User: The target is the Holliday junction resolvase RecU from Eubacteriales.

Target sequence: MASNNIGKTFEQEFKECVPPDYYLYRLKDDTSGFYGVSNPCDYILFRSPYLFMVELKTHKGKSIPIAKIRPNQIQGMEKATHYEGVYGGFLINFRELEETYYITVQDVIQFTQAEERKSIPVEWCRDHGVKIGQKKKRVRYSYDLESWLSRYFGGVK

Starting minibinder: SRKERMMEVLIEYLRLYAKLENADEGEEGYEAWKEFSKFLKENKPETDEIISKQLAYSPFGPEGLKQ

Modelled complex:
């Protein structure tokens, strides 16, 4: 019987919603590789001149445990953002609330420094993140990634 | 030596990475998260190099990003 992992479902939904003018590249986890550990993020999105490192997180509750946001992901993405045009962050899908937010790696660092909390509540994401519009289709959701990504390009056309 | 230092850091990195991966999401996970975070910060630049080498299995590793 196939597993219905909500994380795998969210990942598939994300891929289907990437705008066609963005180059999407999935970073491979080499569990048989030299270290047996995963990359700092799941995906790269590129549209000149910007590169986005994107980590996907999904959670059923109203607060995502900070343990789900691994320190190596934070450090790796933060270091990459020192290059001009490189952004890094997390798409956090609060599955049962039907709310999704883009939270930058800098936002996460600020949260961990200011809050000393075991989890990031959806309320904090509402106040500090970029809300990703979503609609329920038949059995899956669609996400308005274009509205989020277009913010980096300034204006219409 | 530098190689011995890097090996020591890598061994501890892998231990703490696994500790966090195996921890419960509550108190145990939070404590493991804090321990790993502290270790990563305290052992730069070695931990930067370890993390960068994980990315080196992709075209967007440190060598690609520096260009």
């Amino acid at each position: 019987m196939a597993s219905n992992n909500i994380g795998k479902t969210f990942e598939q939904e994300f891929k289907e919603c990437v705008p066609p003018d963005y180059y999407l590249y999935r970073l491979k986890d080499d569990t048989s590789g030299f270290y047996g550990v995963s990359n700092p993020c799941d995906y790269i999105l590129f549209r000149s001149p910007y590169l986005f490192m994107v980590e996907l997180k999904t959670h059923k509750g109203k607060s995502i445990p900070i343990a789900k946001i691994r320190p190596n992901q934070i450090q790796g993405m933060e270091k990459a953002t020192h290059y001009e045009g490189v952004y890094g962050g997390f798409l956090i899908n609060f599955r049962e609330l039907e709310e999704t937010y883009y939270i930058t790696v800098q936002d996460v660092i600020q949260f961990t420094q200011a809050e000393e909390r075991k989890s990031i509540p959806v309320e904090w994401c509402r106040d500090h993140g970029v809300k990703i519009g979503q609609k329920k289709k038949r059995v899956r959701y669609s996400y308005d990634l274009e509205s989020w990504l277009s913010r980096y390009f300034g204006g219409v056309k | 030596s530098r190689k011995e230092r890097m090996m020591e850091v890598l061994i501890e990195y892998l231990r703490l990475y696994a500790k966090l991966e195996n921890a419960d999401e509550g108190e145990e996970g939070y404590e493991a998260w804090k321990e790993f975070s502290k270790f990563l910060k305290e052992n730069k630049p070695e931990t930067d190099e370890i993390i960068s080498k994980q990315l080196a299995y992709s075209p967007f590793g440190p060598e690609g990003l520096k260009q």

Expert: Every structure and outcome here comes from computational prediction rather than from an experiment.

User: As a first step, should Leu10Met/Ile51Gln/Lys66Phe in the binder be avoided?

Expert: Yes, predicted binding drops. Gln51 gains a hydrogen bond to the target's Gln75, and Phe66 reaches the target's Leu51, Tyr83 and Val86. However, Met10 gives up leucine's packing against target Tyr35, and binder Tyr17 loses its hydrogen bonds to target Ser38. The losses may outweigh the gains, though no single substitution can be blamed. The starting design remains the template, the best design so far, on which the next step builds.

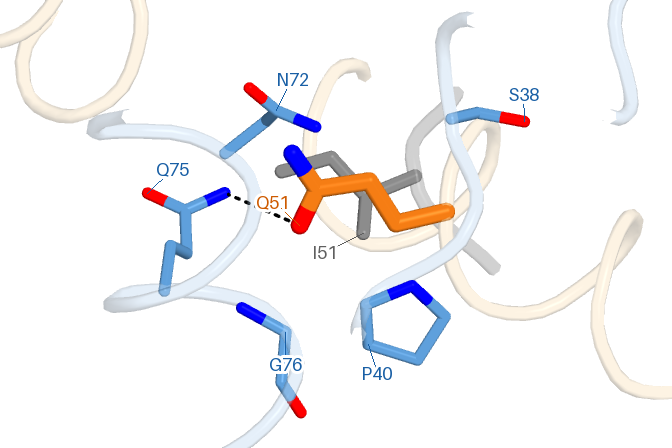
Ile51Gln near target Asn72 and Gln75, with the old side chain gray, the new one orange and target residues blue. In every panel, a dashed line is a polar contact in that particular model; a bond that most other predictions lack is treated as absent in the text.

User: If Glu25Gln/Phe60Val/Pro62Trp were adopted, would it be worth keeping?

Expert: Not especially; predicted binding barely changes, so the template stays. Gln25 still lies against the target's Pro65 and Lys68, but lacks the charge for the salt bridge to that lysine. Val60 loses phenylalanine's contacts with target Tyr25 and Ile44, and neither residue at binder position 62 engages RecU consistently. The lost interactions appear dispensable in this combination.

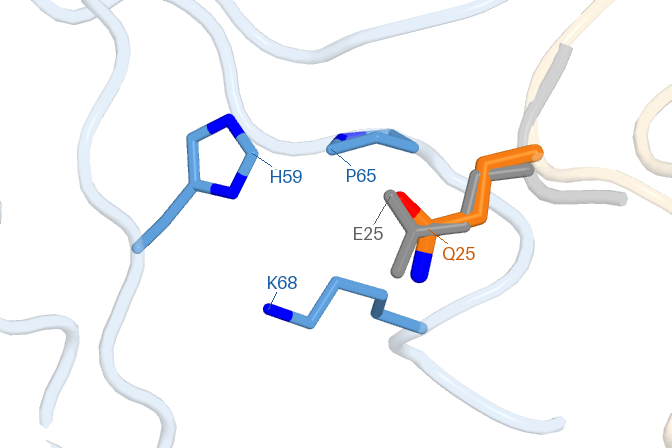
Glu25Gln beside target His59, Pro65 and Lys68.

User: Claim: the Leu20Gln variant binds better than the template. Agree or disagree?

Expert: Disagree; it is predicted to bind worse. Leu20, in the binder's first helix, nestles against the target's Ala67, Arg70 and Pro71. Glutamine trades that packing for a hydrogen bond to the Ala67 backbone, which suggests that nonpolar coverage is worth more here than an added polar link.

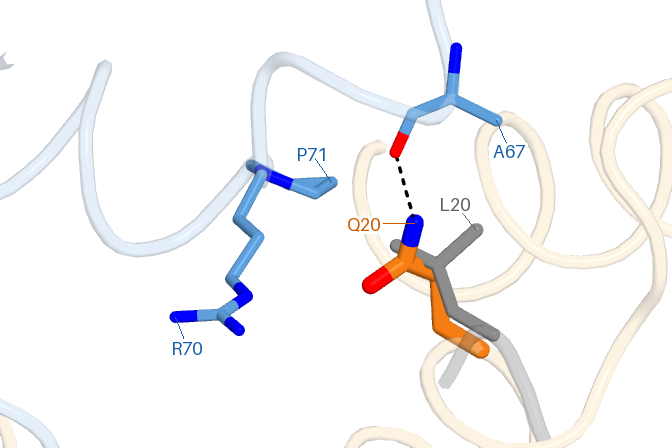
Leu20Gln among target Ala67, Arg70 and Pro71.

User: Should Pro62Leu be avoided?

Expert: Not necessarily; it is predicted to be neutral, though it isn't carried forward. Neither proline nor leucine at this fourth-helix position holds a lasting contact with RecU. Elsewhere, binder Leu14 picks up target Phe34 while binder Leu10 lets go of target Tyr35.

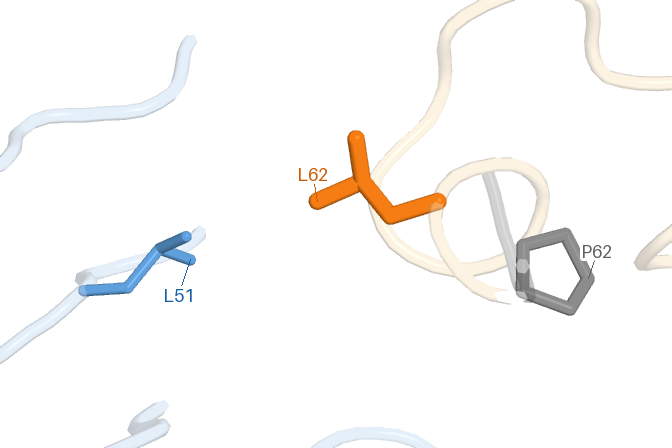
Pro62Leu near target Leu51, with the old binder overlaid on the new pose.

User: Would Gly29Leu/Trp33Met/Gln54Met be worth keeping?

Expert: No, predicted binding declines sharply, and the variant cannot be placed reliably on RecU. In the template, Gly29 only grazes target Ala67, and Gln54 rests on target Val37. Trp33, in the binder's second helix, hydrogen-bonds to the target backbone at Ile66 and Ile69 and fits against Ile66, Ala67, Pro71 and Thr112. Losing that ring is a plausible cause, but this step doesn't isolate it.

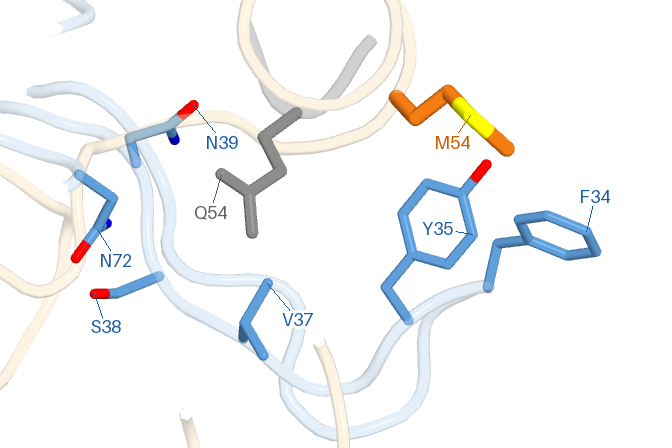
Gln54Met near target Tyr35, Val37 and Asn39, with the variant overlaid on the earlier pose.

User: Claim: Ser37Leu makes a better binder than the template. Agree or disagree?

Expert: Disagree; the two are predicted to be about equal. Serine and leucine both touch the target's Pro71 from the second helix, so the extra bulk finds no new partner. Binder Tyr17 also loses its hydrogen bond to the backbone of target Ser38. Ser37 stays.

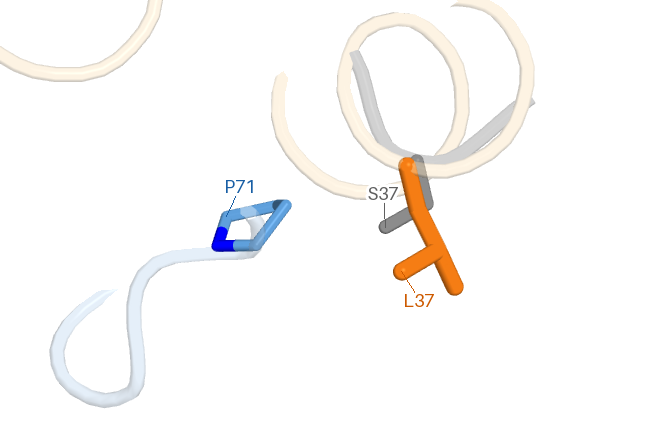
Ser37Leu next to target Pro71.

User: Should Leu40His/Lys44Ser/Thr47Leu be avoided?

Expert: Yes, computed binding drops steeply, leaving no trustworthy bound structure. The template's Leu40 covers target Pro71 and Asn72, while its Lys44 leans on target Gln75 and its Thr47 hydrogen-bonds to that glutamine. Histidine is more polar, serine is shorter, and leucine lacks a hydroxyl, so any of them could disturb the hold on this target helix.

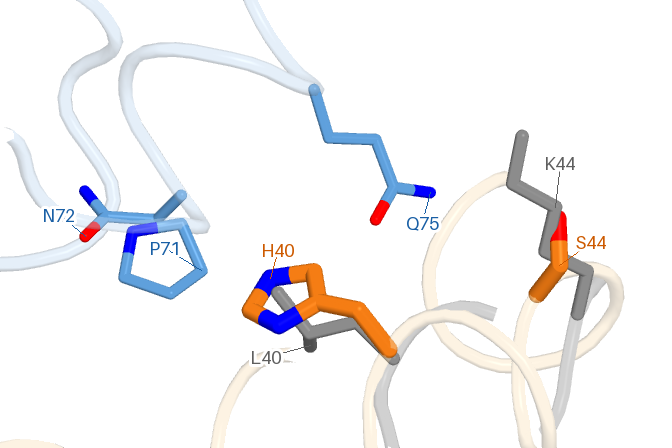
Leu40His and Lys44Ser with target Pro71, Asn72 and Gln75.

User: If Phe60Thr were adopted, would it help binding?

Expert: Not especially; the prediction hardly moves, and the template is unchanged. Threonine loses the ring's packing against target Tyr25 and Ile44, and binder Pro59 also leaves Tyr25. Together with the earlier valine variant, this suggests that the aromatic ring at this third-helix position contributes little.

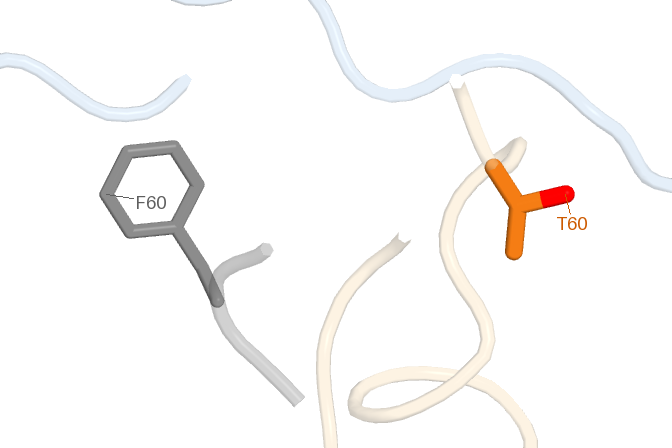
Phe60Thr, with the old binder overlaid on the new pose.

User: Claim: Leu20Glu/Tyr30Gln/Lys53Leu improves on the template. Agree or disagree?

Expert: Disagree; it is expected to bind far worse, and its placement is too uncertain to read new contacts. Glu20 puts a charge where leucine meets target Ala67, Arg70 and Pro71. Gln30 removes a ring that lies against target Ile66, Arg117 and Lys118, whereas binder Lys53 merely brushes target Tyr35. The Leu20Gln result makes position 20 a suspect, without clearing the others.

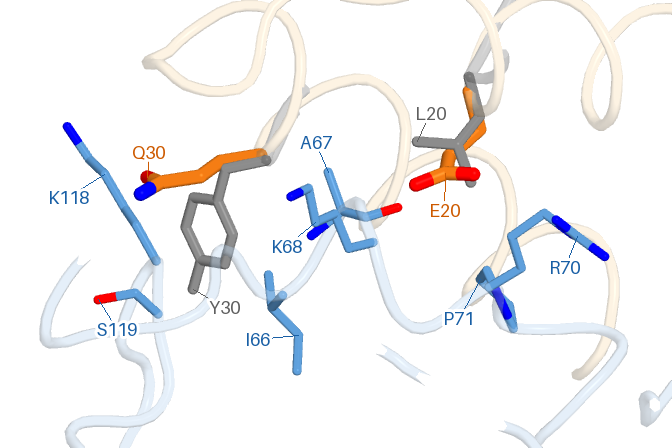
Tyr30Gln and Leu20Glu near target Ile66, Ala67, Arg70 and Lys118, with the variant overlaid on the earlier pose.

User: Should Asp48Glu be avoided?

Expert: Yes, modelled binding drops. Asp48, in the binder's third helix, hydrogen-bonds to target Gln75 and touches target Lys79. The longer glutamate forms a salt bridge with Lys79 but loses the hydrogen bond, and binder Lys44 loses Gln75 too. The fit around Gln75 seems to matter more than the new charge pair.

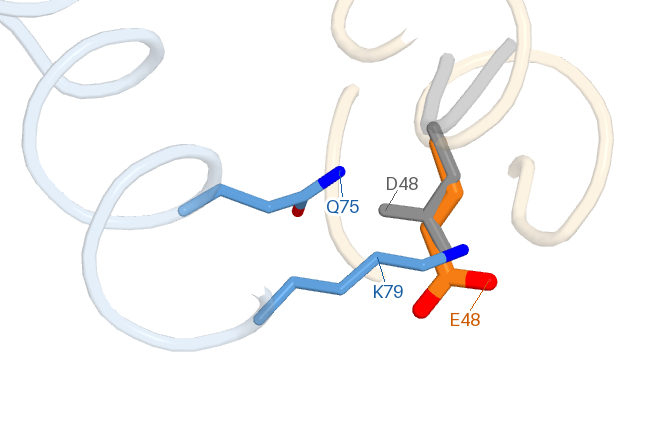
Asp48Glu with target Gln75 and Lys79.

User: Would Glu21Gln/Tyr30Trp/Asp48Asn be worth adopting?

Expert: No, predicted binding declines greatly, and no dependable complex emerges. The step neutralizes two binder acids: Glu21, which forms a salt bridge with target Arg70, and Asp48, beside target Gln75 and Lys79. It also enlarges the ring facing target Ile66, Arg117 and Lys118. Lost charge attraction, crowding or both could be responsible.

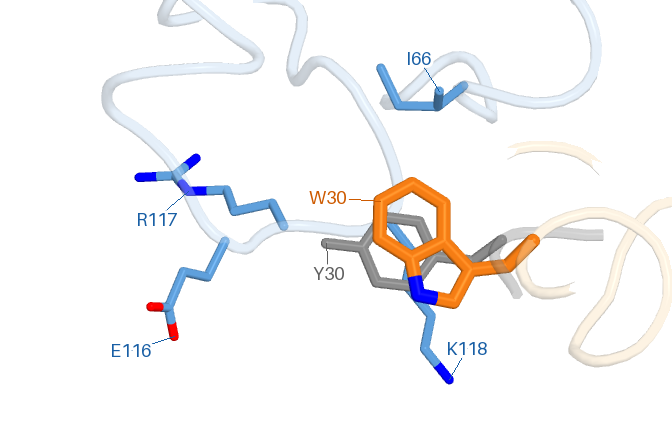
Tyr30Trp with target Ile66, Glu116, Arg117 and Lys118.

User: Claim: the Leu40Phe variant is the better binder. Agree or disagree?

Expert: Disagree; its computed binding is weaker than the template's. Phenylalanine keeps leucine's contacts with target Pro71 and Asn72 and adds Gln75. Despite some gains elsewhere, binder Leu20 and Ser37 come away from Pro71, and binder Phe36 from Asn72. The larger ring may prop its neighbours off the target helix.

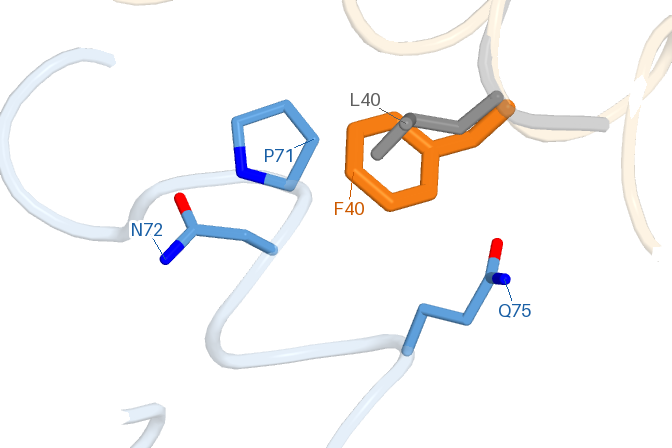
Leu40Phe against target Pro71, Asn72 and Gln75.

User: Should Tyr57Trp be avoided?

Expert: Not necessarily; it is neutral in the prediction, and the template keeps tyrosine. Tyr57 touches target Phe34 from the third helix, whereas tryptophan finds no stable partner, and binder Leu20 loses target Arg70. The contacts don't explain why these losses cost so little.

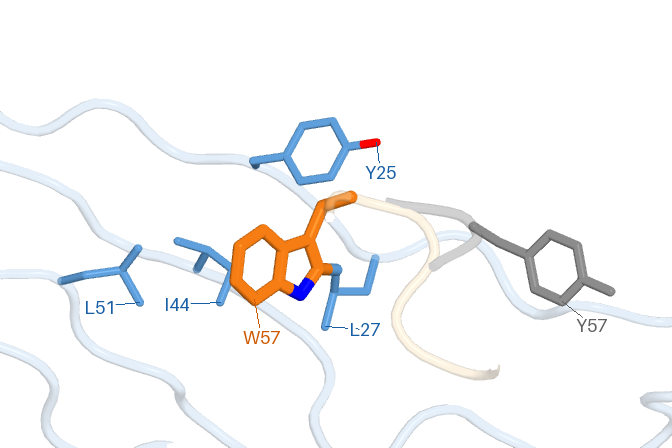
Tyr57Trp with target Tyr25, Leu27, Ile44 and Leu51, the old binder overlaid on the new pose.

User: If Tyr17Glu/Ile51His/Lys66Leu were adopted, would it be worth keeping?

Expert: Yes, predicted binding improves, and this becomes the template. Glu17, in the first helix, gives up tyrosine's packing against target Val37, Arg70 and Asn72, but retains the hydrogen bonds to Ser38 and adds one to Asn72. Binder Tyr13 and Leu14 now cover Val37. His51 exchanges contact with target Asn72 for Gly76 and hydrogen-bonds to Gln75, while Leu66, like the lysine before it, has no regular partner on RecU. The credit cannot be divided from this step.

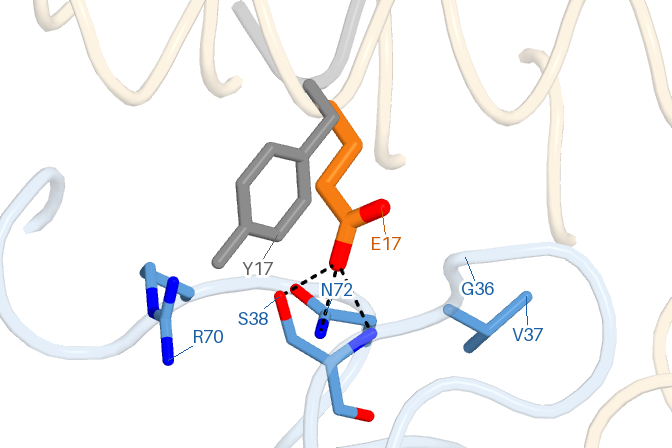
Tyr17Glu among target Val37, Ser38, Arg70 and Asn72.

User: Claim: adding Pro59Leu beats this new template. Agree or disagree?

Expert: Agree, it is predicted to bind better and is carried forward. Leucine touches target Tyr25 just as proline does, but the backbone of binder Ser58 now hydrogen-bonds to that tyrosine, and binder Leu55 reaches target Leu27. Some contacts lapse, including binder Tyr30 with target Arg117. Proline constrains a helical backbone, so replacing it may let the third helix settle more closely.

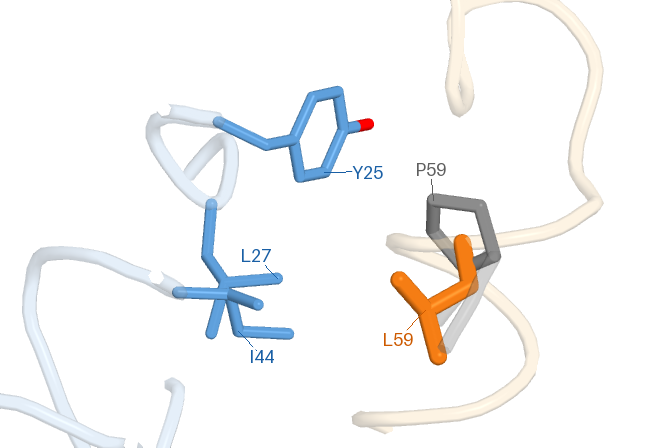
Pro59Leu beside target Tyr25, Leu27 and Ile44.

User: Should Ser58His be avoided?

Expert: Yes, expected binding drops, so Ser58 stays. Histidine keeps a hydrogen bond to target Asn39 and adds packing there and against Leu27 and Lys28. Yet the backbone hydrogen bond to target Tyr25 disappears, as does binder Leu55's contact with Leu27. Both arrive with Pro59Leu, so a bulky side chain here may undo that arrangement.

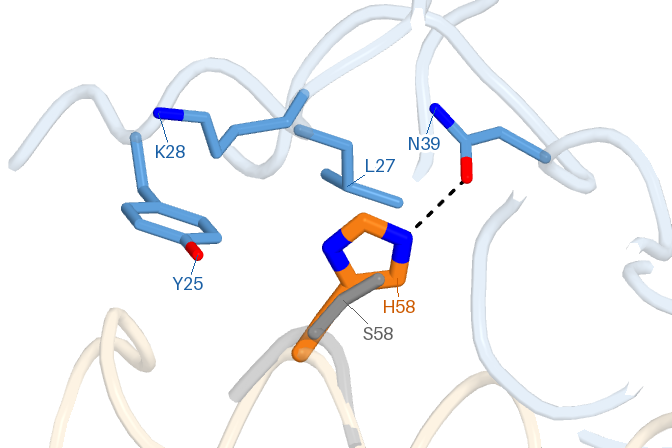
Ser58His among target Tyr25, Leu27, Lys28 and Asn39.

User: Would His51Ile, restoring the starting residue, be worth keeping?

Expert: Yes, modelled binding improves, and it joins the template. Both residues contact target Asn72 and Gln75, but isoleucine reaches Pro40 in place of Gly76. Binder Glu17, Lys44 and Ile50 also gain contacts with target Val37, Gln75 and Tyr35, respectively. A branched nonpolar side chain seems to suit this spot, which suggests that the earlier triple substitution succeeds despite its histidine.

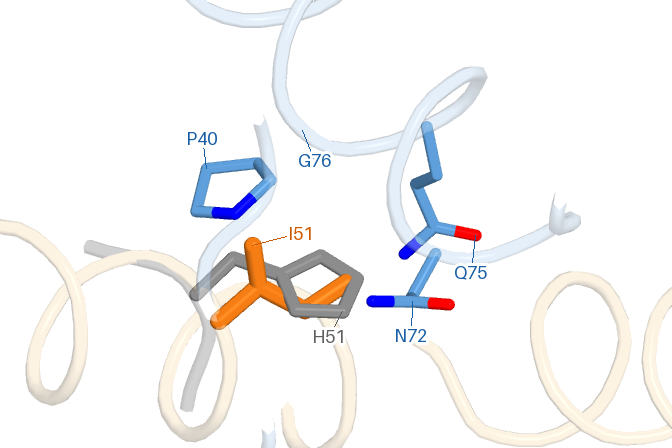
His51Ile with target Pro40, Asn72, Gln75 and Gly76.

User: Claim: the Glu17Asp variant binds better than the template. Agree or disagree?

Expert: Disagree; predicted binding is about equal, and Glu17 stays. The shorter aspartate loses contact with target Val37 and the hydrogen bonds to Ser38. It instead engages target Arg70 through a salt bridge and a hydrogen bond from its own backbone. One set of polar interactions apparently compensates for the other.

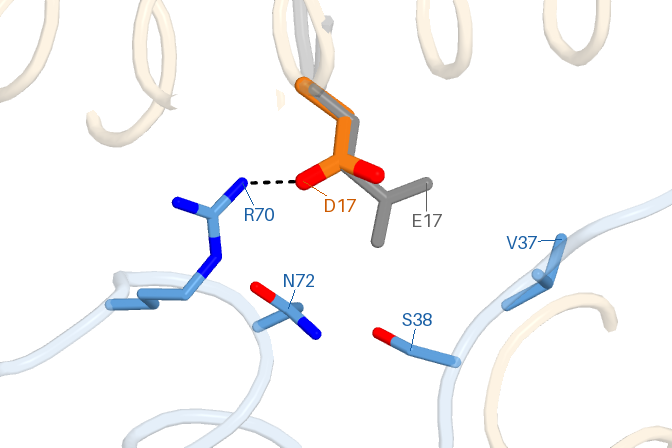
Glu17Asp near target Val37, Ser38 and Arg70.

User: Should Glu27Asp be avoided?

Expert: Not necessarily; its computed effect is neutral, so the template keeps Glu27. Either acid forms a salt bridge from the second helix to target Lys118, suggesting that length matters little here. A few packing contacts elsewhere, including binder Ile50 with target Tyr35, fall away without evident cost.

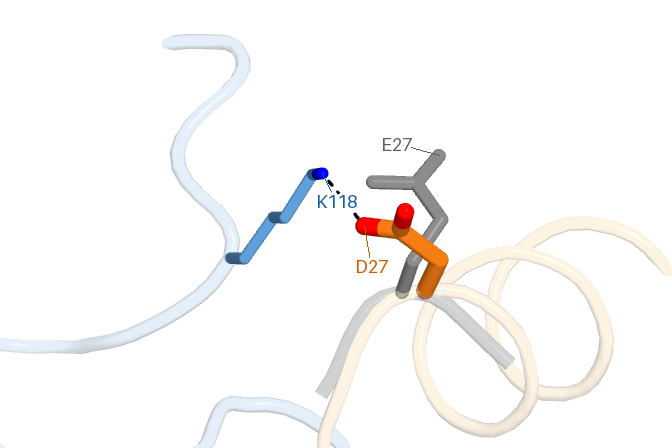
Glu27Asp facing target Lys118.

User: Which design is best overall, and what does this target want from a binder?

Expert: The best carries Tyr17Glu/Pro59Leu/Lys66Leu, with position 51 back at isoleucine. It is predicted to bind far better than the starting design, and its interface is modelled with confidence.

Final sequence: SRKERMMEVLIEYLRLEAKLENADEGEEGYEAWKEFSKFLKENKPETDEIISKQLAYSLFGPEGLLQ

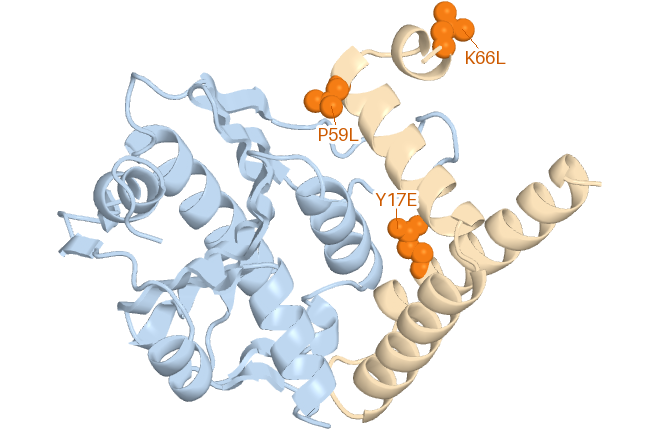
The final complex, with the target pale blue, the binder pale orange and the side chains that differ from the start as orange spheres.

The predictions favor closely fitted nonpolar side chains around the target's Pro71 and Asn72. In the binder, that means leucine over glutamine at 20, leucine over phenylalanine at 40, and isoleucine over histidine at 51. Binder Tyr30 and Trp33 supply aromatic packing around target Ile66 and look worth preserving, although they are only ever changed alongside other residues.

Among polar contacts, the predictions favor the short Asp48, which joins binder Thr47 in hydrogen-bonding to target Gln75. Binder Glu21 and Glu27 pair with target Arg70 and Lys118, and either acid serves at positions 17 and 27. Near target Tyr25, the preference is for a small serine at binder position 58 followed by leucine rather than proline. Positions 37, 57, 60 and 62 tolerate the replacements tried, without benefit.

What the predictions disfavor is a new contact that comes at the expense of an existing fit, as with Gln20, Phe40, Glu48 and His58 in the binder. The largest predicted losses come from combined substitutions that alter several residues facing the target's stretch from Ile66 to Lys79.